# Mutations at the interface of a nanobody with a bacterial GIY-YIG nuclease family protein

Target, a bacterial GIY-YIG nuclease family protein: MKWTVYILECSDTSLYTGITIDLERRLEEHRAGRGAKYTKHRSPLQVRYTEHRRTKSAALTREAAIKSLARSEKLALIAAQPATWLSKPPERLLTKPLHRRTIIA

Starting binder, a nanobody (VHH) of 119 residues: QVQLVESGGGLVQPGGSLRLSCAASGSDTDFFLMGWYRQAPGEQRESVASMFDVGAANYADSVKGRFTISRDNAKNTVALQMNSLKPEDTAVYYCHASSVAAGGRVDYWGQGTQVTVSS

Predicted starting complex, target first:
């Protein structure tokens, strides 16, 4: 079972950190207003960061580490992502049909 | 308990190079972030470079292209290669590391190593 630790950029440019075993399903929940109170009124949402952990415990620890970062540190983490992000940009993945039509890409 | 020990500071002429090293000792945890800060007399301590455990690095604008951070996660060490040094790089350089404990983020600081760039 693979756990994804992710950062979303919200419409107000704020950053939301979470974990999930199914990122696409979780993003659908967020965009429909059923994901988290924080993201409910902050669409559209863009995935800015992902990483994986093998266990829920490791994912929760990593989520806590990321949540402890100041905004500038979170932006540095996002910006310094390796070439892997450049070959598969999260925004393009999020703007595909999986994104509901009422939510702006 | 964690202790960070810096080495590699010293006096160097403008245009010269230095390599700072920092090793974490003691009972060890994963450090999600390690890096270097510096403080000149009368100034606030500022971030110079940092590197996440996943290899992502960030640099202050004033050192980009001249300084390179690296780390060895297995040994809990971080290094800063400083090239093309300028007098304005003169400062005490502090090793920094962050981990997560039950109560949240814990930050650790070294005692500092002096870097002096002067003719």
């Amino acid at each position: 079972m693979k756990w994804t630790v992710y950062i979303l950029e919200c419409s107000d440019t704020s950053l939301y950190t979470g974990i999930t075993i199914d990122l696409e399903r979780r993003l659908e929940e967020h965009r429909a207003g059923r994901g988290a109170k924080y993201t409910k009124h902050r669409s559209p949402l863009q995935v800015r960061y992902t990483e994986h952990r093998r266990t829920k415990s490791a994912a929760l620890t990593r989520e806590a580490a990321i949540k402890s970062l100041a905004r500038s540190e979170k932006l540095a983490l996002i910006a310094a992502q390796p070439a892997t992000w450049l070959s598969k940009p999260p925004e393009r993945l999020l703007t595909k049909p999986l994104h509901r039509r009422t939510i702006i890409a | 308990q964690v202790q960070l020990v810096e080495s590699g500071g010293g006096l160097v002429q403008p245009g010269g190079s230095l390599r700072l090293s920092c090793a974490a000792s003691g009972s060890d945890t994963d450090f999600f972030l390690m890096g270097w800060y510096r403080q000149a007399p009368g100034e606030q301590r500022e971030s110079v470079a940092s590197m996440f455990d996943v290899g992502a690095a960030n640099y202050a604008d004033s050192v980009k292209g001249r300084f390179t951070i690296s780390r060895d996660n297995a040994k809990n060490t971080v290094a800063l290669q400083m090239n093309s040094l300028k007098p304005e790089d003169t400062a005490v350089y502090y090793c920094h590391a962050s981990s997560v404990a039950a109560g949240g983020r814990v930050d650790y600081w070294g005692q500092g190593t002096q870097v002096t760039v002067s003719s």

The site was a mostly helical surface between target residues T61 and A80, with L69 in a connecting loop. In the starting complex, binder F32 (CDR1) lay against target A65, F52 (CDR2) against target L69 and L77, and V100 (CDR3) against target T61, A64 and A65. Binder D53 (CDR2) formed a salt bridge with target R62, and binder R105 (CDR3) hydrogen-bonded to the backbone of target S68. Numbering is sequential along each chain and follows no antibody scheme.

All structures and binding changes reported here were predicted by a computational model, and none was measured. At each step, a script chose mutations and applied them together to the best design so far.

## CDR2 and CDR3 along the target's T61–S68 helix

Step 1 combined D53L and V54F in CDR2. D53 had paired with target R62, while V54 had only grazed target Y49, E51, R62 and L77. The variant showed greatly reduced predicted binding and was discarded. No reliable complex was obtained. Leucine cannot form a salt bridge, which offered a likely explanation, although the added bulk at position 54 may have contributed.

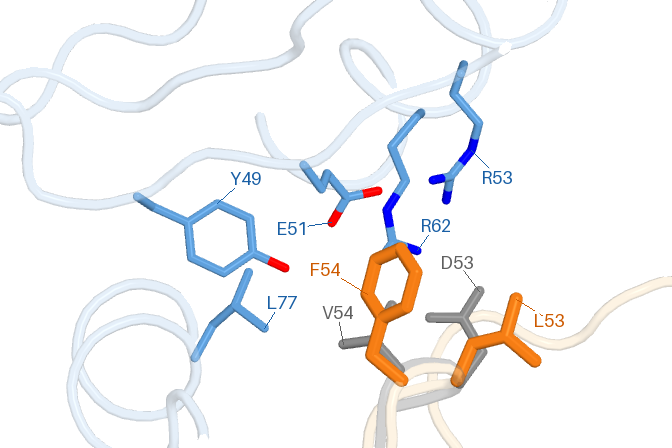
D53L and V54F laid onto the earlier design's pose, with old side chains in gray, new ones in orange, and target Y49, E51, R53, R62 and L77 in blue. In every panel, a dashed line is a polar contact in that particular model; only those that persist from model to model count as bonds in the text.

Step 2 introduced A57W in CDR2 and R105N in CDR3. A57 had made no consistent contact, whereas R105 had rested on target S68 and bonded to its backbone. As far as predicted binding went, the pair was strongly detrimental. The model could not place the variant with confidence. Asparagine may have been too short to reach S68, but its effect could not be separated from that of the large tryptophan.

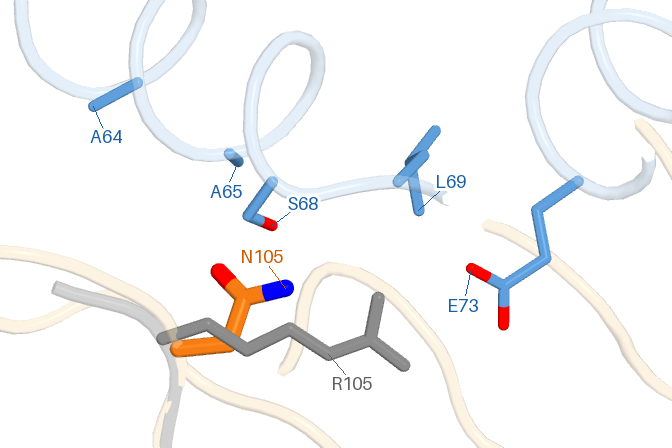
R105N laid onto the earlier design's pose, near target A64, A65, S68, L69 and E73.

Step 3 changed two CDR3 residues through V100N and R105T. V100 had covered target T61, A64 and A65, and R105 had engaged target S68. When these mutations were tried, binding dropped sharply according to the model. The resulting pose was uncertain. Plausibly, a polar amide suited the alanine-rich patch poorly, and threonine lacked the reach of arginine.

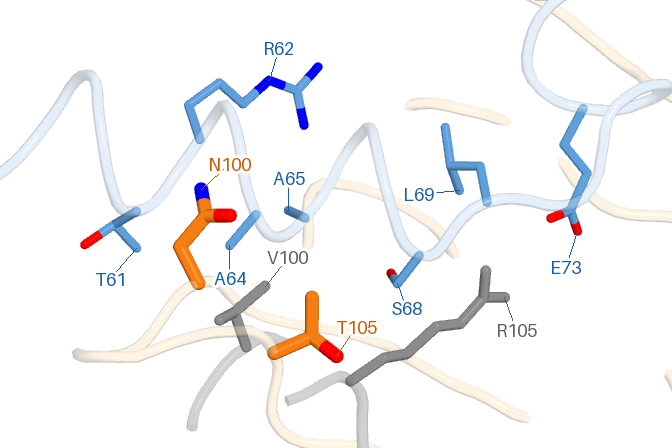
V100N and R105T with target T61, R62, A64, A65, S68 and L69.

## CDR2 and its neighbors around target L69 and L77

Step 4 paired F52N with R105F. F52 had sat on target L69 and L77, and R105 had bonded to the backbone of target S68. The sequence containing both mutations was predicted to bind far more loosely, so the starting design was retained. No dependable binding mode emerged. Asparagine would cover two leucines poorly, and a phenyl ring cannot replace arginine as a hydrogen-bond donor, so either change could have been responsible.

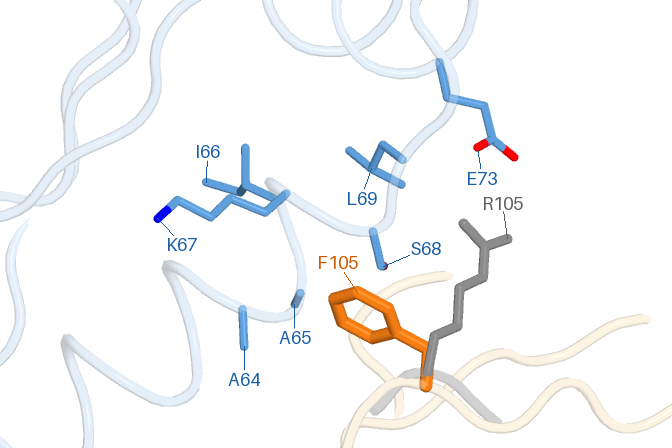
R105F laid onto the earlier design's pose, beside target A64 through L69 and E73.

Step 5 made F52L and A57T in CDR2. The F52 ring had contacted target L69 and L77, while A57 had lacked a regular partner. The computed verdict was greatly improved binding, and both mutations were carried forward in the best design so far. L52 kept contact with both leucines, and T57 brushed target A76. Nearby, binder N58 now settled against target S72 and hydrogen-bonded to its backbone. A smaller but still hydrophobic residue at position 52 may have let CDR2 seat more closely, although T57 could also have repositioned its neighbor.

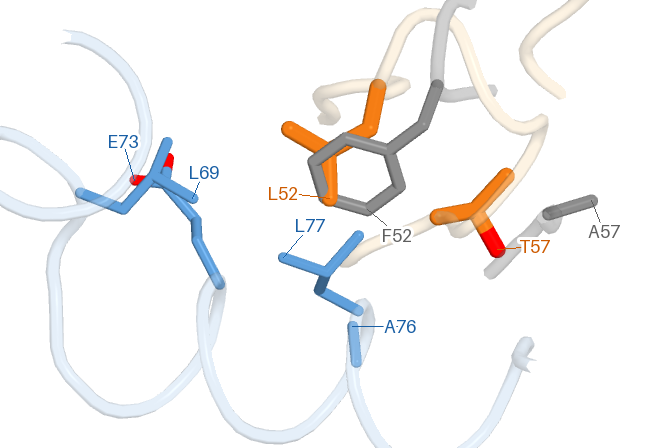
F52L and A57T with target L69, E73, A76 and L77.

Step 6 introduced L52V and V54S. L52 had spanned target L69 and L77, and V54 had lightly touched target R62 and L77. Modelled binding deteriorated markedly against the best design so far. V52 reached only L69, and S54 skimmed L77. Binder L33 gained contact with target L69 and E73, and binder S50 bonded to E73, but N58 lost its bond to target S72 and V100 lost contact with target A64. Valine was probably too short to bridge the leucines, and the scattered changes suggested that the binder had shifted.

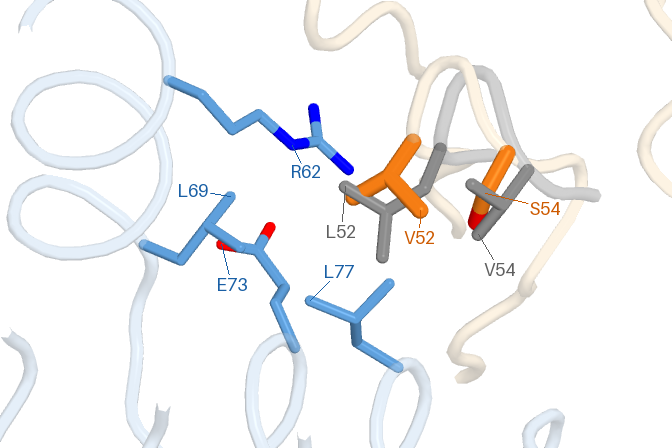
L52V and V54S with target R62, L69, E73 and L77.

Step 7 combined D53H and N58P in CDR2. D53 had supplied the salt bridge to target R62, and N58 the hydrogen bond to target S72. This variant showed much weaker predicted binding and was set aside. Its position on the target was unresolved. Histidine lacks a negative charge, while proline restricts the backbone and cannot donate a hydrogen bond, so both polar contacts were probably compromised.

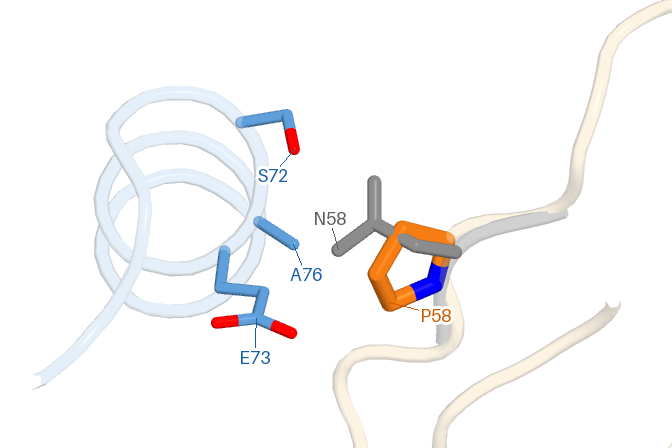
N58P laid onto the earlier design's pose, near target S72, E73 and A76.

Step 8 brought together F32Y in CDR1 and V54F in CDR2. F32 had by then been lying on target A65 and L69, with V54 at the fringe of target R62 and L77. For computed binding, the combination was highly detrimental. It yielded no trustworthy structure from which to read contacts. A tyrosine hydroxyl may have been hard to accommodate against nonpolar residues, but V54F confounded that interpretation.

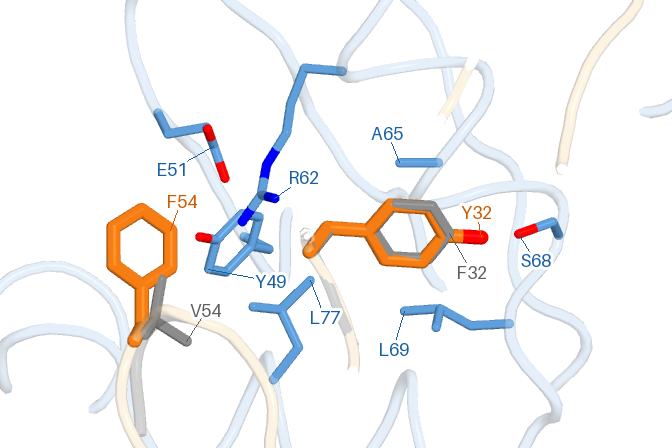
F32Y and V54F laid onto the earlier design's pose, with target Y49, R62, A65, L69 and L77.

## Contacts around target A65, S68 and E73

Step 9 made S50R in CDR2 and V100H in CDR3. S50 had made marginal contact with target E73, and V100 had rested on target T61, A64 and A65. With these mutations in place, binding fell steeply in the model. No convincing pose supported a salt bridge between R50 and target E73. Both replacements were larger than the originals and may have crowded the interface, with histidine also bringing polarity to a largely nonpolar patch.

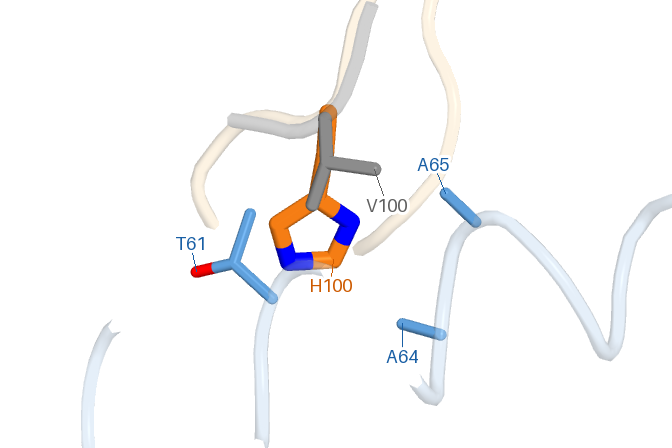
V100H with target T61, A64 and A65.

Step 10 paired L33R in CDR1 with N58Y in CDR2. L33 had just reached target L69 and E73, and N58 had bonded to the backbone of target S72. The sequence containing this pair was predicted to bind much more loosely. R33 lay against L69 and formed a salt bridge with E73, Y58 contacted S72 and E73, and binder S50 gained a hydrogen bond to E73. However, the S72 bond disappeared, as did a bond that binder R105 had acquired to the side chain of target S68. The new contacts apparently did not compensate.

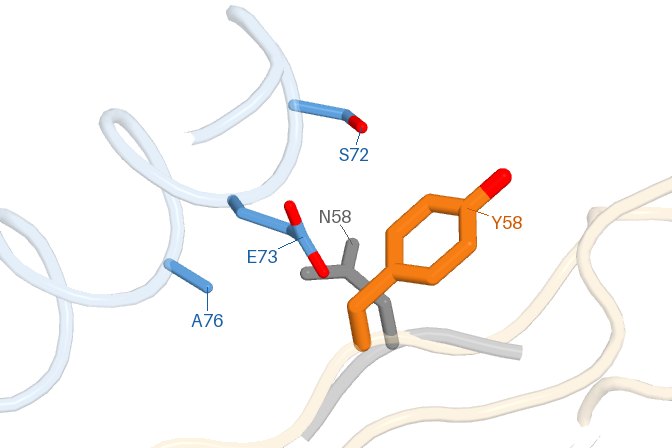
N58Y with target S72, E73 and A76.

Step 11 introduced F32L and the reversion L52F. F32 had covered target A65 and L69, and L52 target L69 and L77. The verdict of the model was severely reduced binding. The variant could not be positioned reliably. The result was consistent with the preference for leucine at position 52 suggested by step 5. Because the starting design had adopted a defined pose with F52, losing the ring at position 32 probably mattered too.

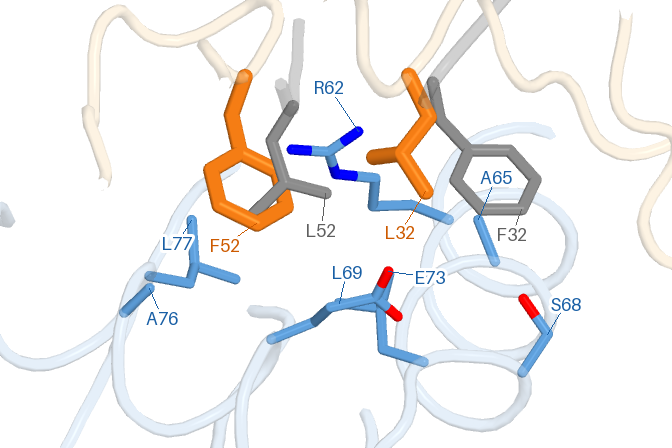
F32L and L52F with target A65, S68, L69, E73 and L77.

Step 12 combined D53E and R105H. D53 had paired with target R62, and R105 had bonded to both the backbone and side chain of target S68. Predicted binding deteriorated greatly relative to the best design so far. The contacts of the variant could not be assigned. Glutamate preserved the charge but may have displaced it, while the shorter, mostly neutral histidine was unlikely to reproduce the bonds of arginine.

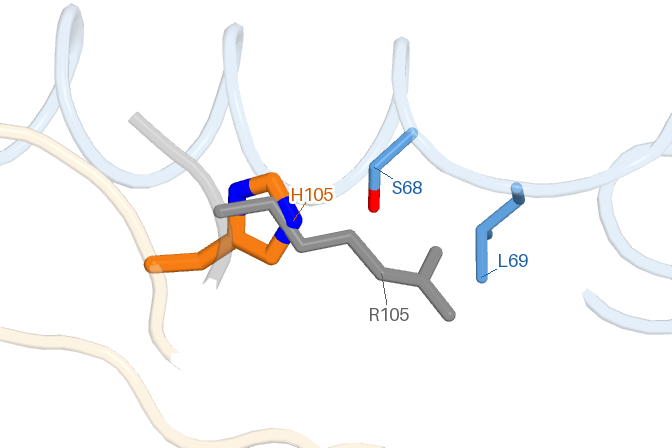
R105H with target S68 and L69.

## The outer contacts of CDR2 and the CDR3 loop

Step 13 joined V54F and N58Y in CDR2. V54 had grazed target R62 and L77, and N58 had bonded to target S72. The variant showed reduced predicted binding and was not kept. F54 spread across target Y49, L77, A80, Q81 and P82, but binder L52 lost contact with L77, and Y58 touched S72 without a hydrogen bond. The new ring may have competed with L52 for the same leucine. The milder loss than in steps 1, 8 and 10 suggested that D53L, F32Y and L33R had carried costs of their own.

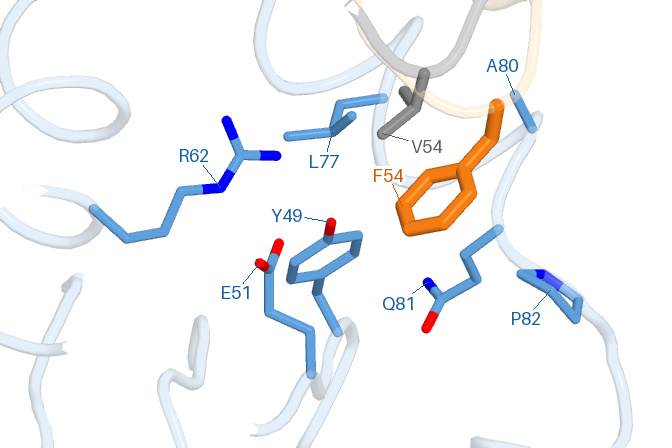
V54F with target Y49, L77, A80, Q81 and P82.

Step 14 made L33F and R105F. L33 had been at the margin of target L69 and E73, and R105 had hydrogen-bonded to target S68. In terms of modelled binding, the mutations were strongly detrimental. No credible complex resulted. As in step 4, removing the donor groups at position 105 was a likely cause, though a ring at position 33 may also have fitted poorly.

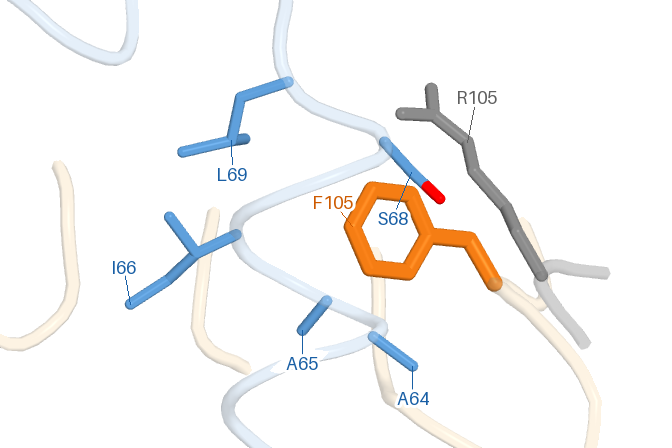
R105F with target A64, A65, I66, S68 and L69.

Step 15 introduced A56L in CDR2 and V100S in CDR3. A56 had sat against target A76, and V100 against target T61, A64 and A65. When the pair was tried, computed binding dropped heavily. The binding mode was left undetermined. Leucine may have been too large for a close contact between alanines, and serine would have offered the helix less nonpolar surface than valine.

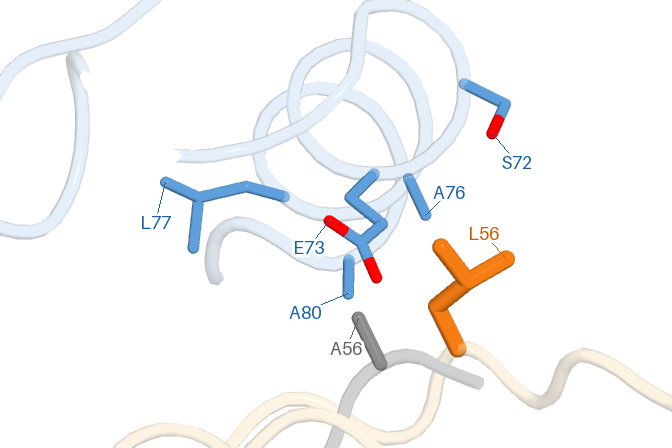
A56L with target S72, E73, A76, L77 and A80.

Step 16 made S98A and A102G in CDR3, where neither original residue had touched the target consistently. The sequence containing them was predicted to bind more tightly and became the best design so far. Neither A98 nor G102 formed a lasting contact, so the contacts did not explain the gain. An effect on the shape or flexibility of CDR3 was possible, and neither mutation could be credited alone.

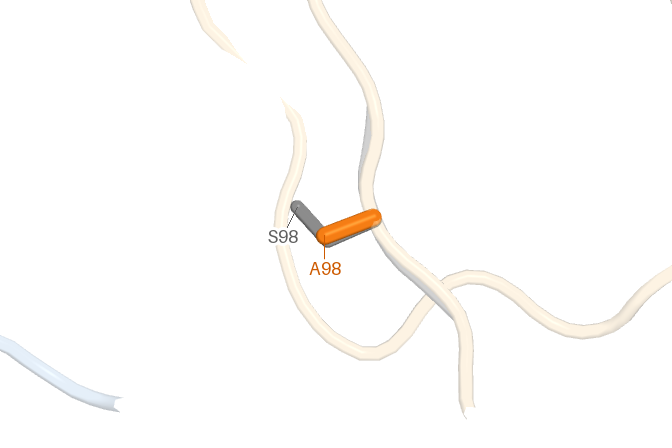
S98A, with no target residue close enough to be drawn.

Step 17 combined A56H in CDR2 and G103H in CDR3. A56 had contacted target A76, and G103 had brushed target A64. The predicted verdict was much weaker binding, and the variant was dropped. H56 reached target A76 and A80, H103 found no stable partner, and binder N58 no longer lay against target S72. A larger residue at position 56 may have lifted this part of CDR2, in keeping with step 15, while replacing glycine may have strained CDR3.

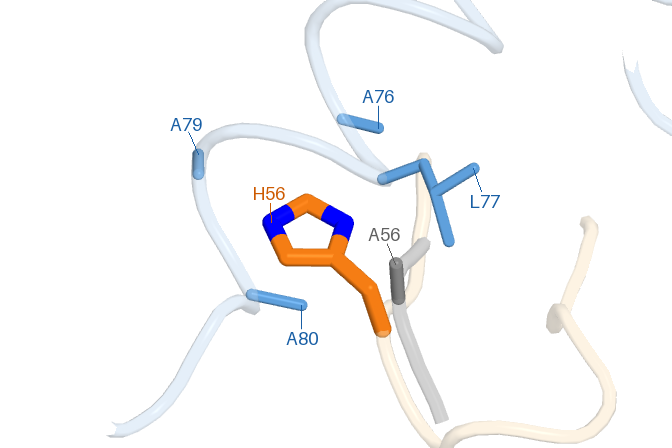
A56H with target A76, L77, A79 and A80.

Step 18 paired D28I in CDR1 with N58D in CDR2. D28 had made no persistent contact, while N58 had rested on target S72, by then bonding to its side chain. Modelled binding held about steady against the best design so far, which was retained. I28 stayed out of the interface, and binder L33 gained contact with target L69. D58 preserved the S72 bond and also touched target E73, bringing like charges close together. Aspartate's similar shape probably maintained the interaction, and repulsion may have offset any benefit from the added contacts.

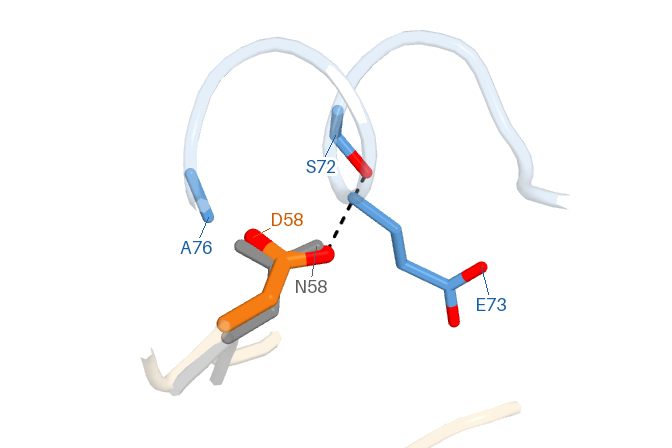
N58D with target S72, E73 and A76.

## The interface as a whole

The best design overall came from step 16. It carried F52L, A57T, S98A and A102G, had a confidently modelled interface, and was predicted to bind far better than the starting nanobody.

Final sequence: QVQLVESGGGLVQPGGSLRLSCAASGSDTDFFLMGWYRQAPGEQRESVASMLDVGATNYADSVKGRFTISRDNAKNTVALQMNSLKPEDTAVYYCHAASVAGGGRVDYWGQGTQVTVSS

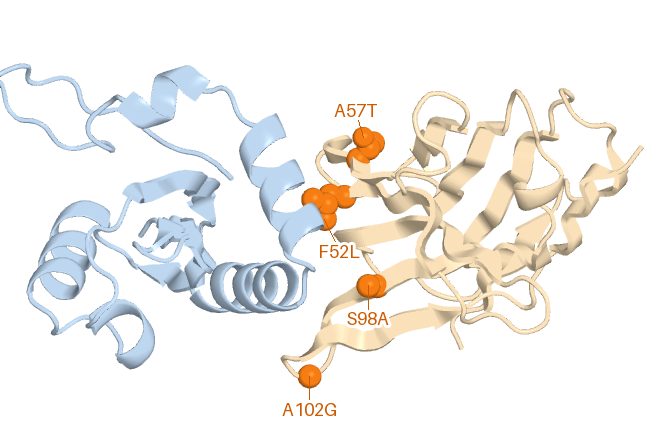
The whole final complex, with the target in pale blue, the binder in pale orange, and side chains that differ from the start as orange spheres.

The predictions favored a binder with closely fitted hydrophobic side chains: phenylalanine at position 32 over target A65 and L69, leucine at 52 across target L69 and L77, valine at 100 on target T61, A64 and A65, and a small alanine at 56 against target A76. Around these, they favored aspartate at 53 for the salt bridge to target R62, a long hydrogen-bonding arginine at 105 for target S68, and a compact polar residue at 58, asparagine or aspartate, for target S72. Binder T57, A98 and G102 accompanied the gains while making little or no contact. Because mutations always came in pairs, each positional preference remained an inference.

The predictions disfavored variants that replaced binder F32, D53 or R105, made position 100 polar, shortened position 52 to valine or made it polar, or placed tyrosine or proline at 58. Variants with added bulk at positions 33, 50, 54 or 56 also fared poorly. Extra contacts, even a new salt bridge, brought no predicted advantage when the existing hydrogen bonds to the target's serines or the fit across its leucines were lost.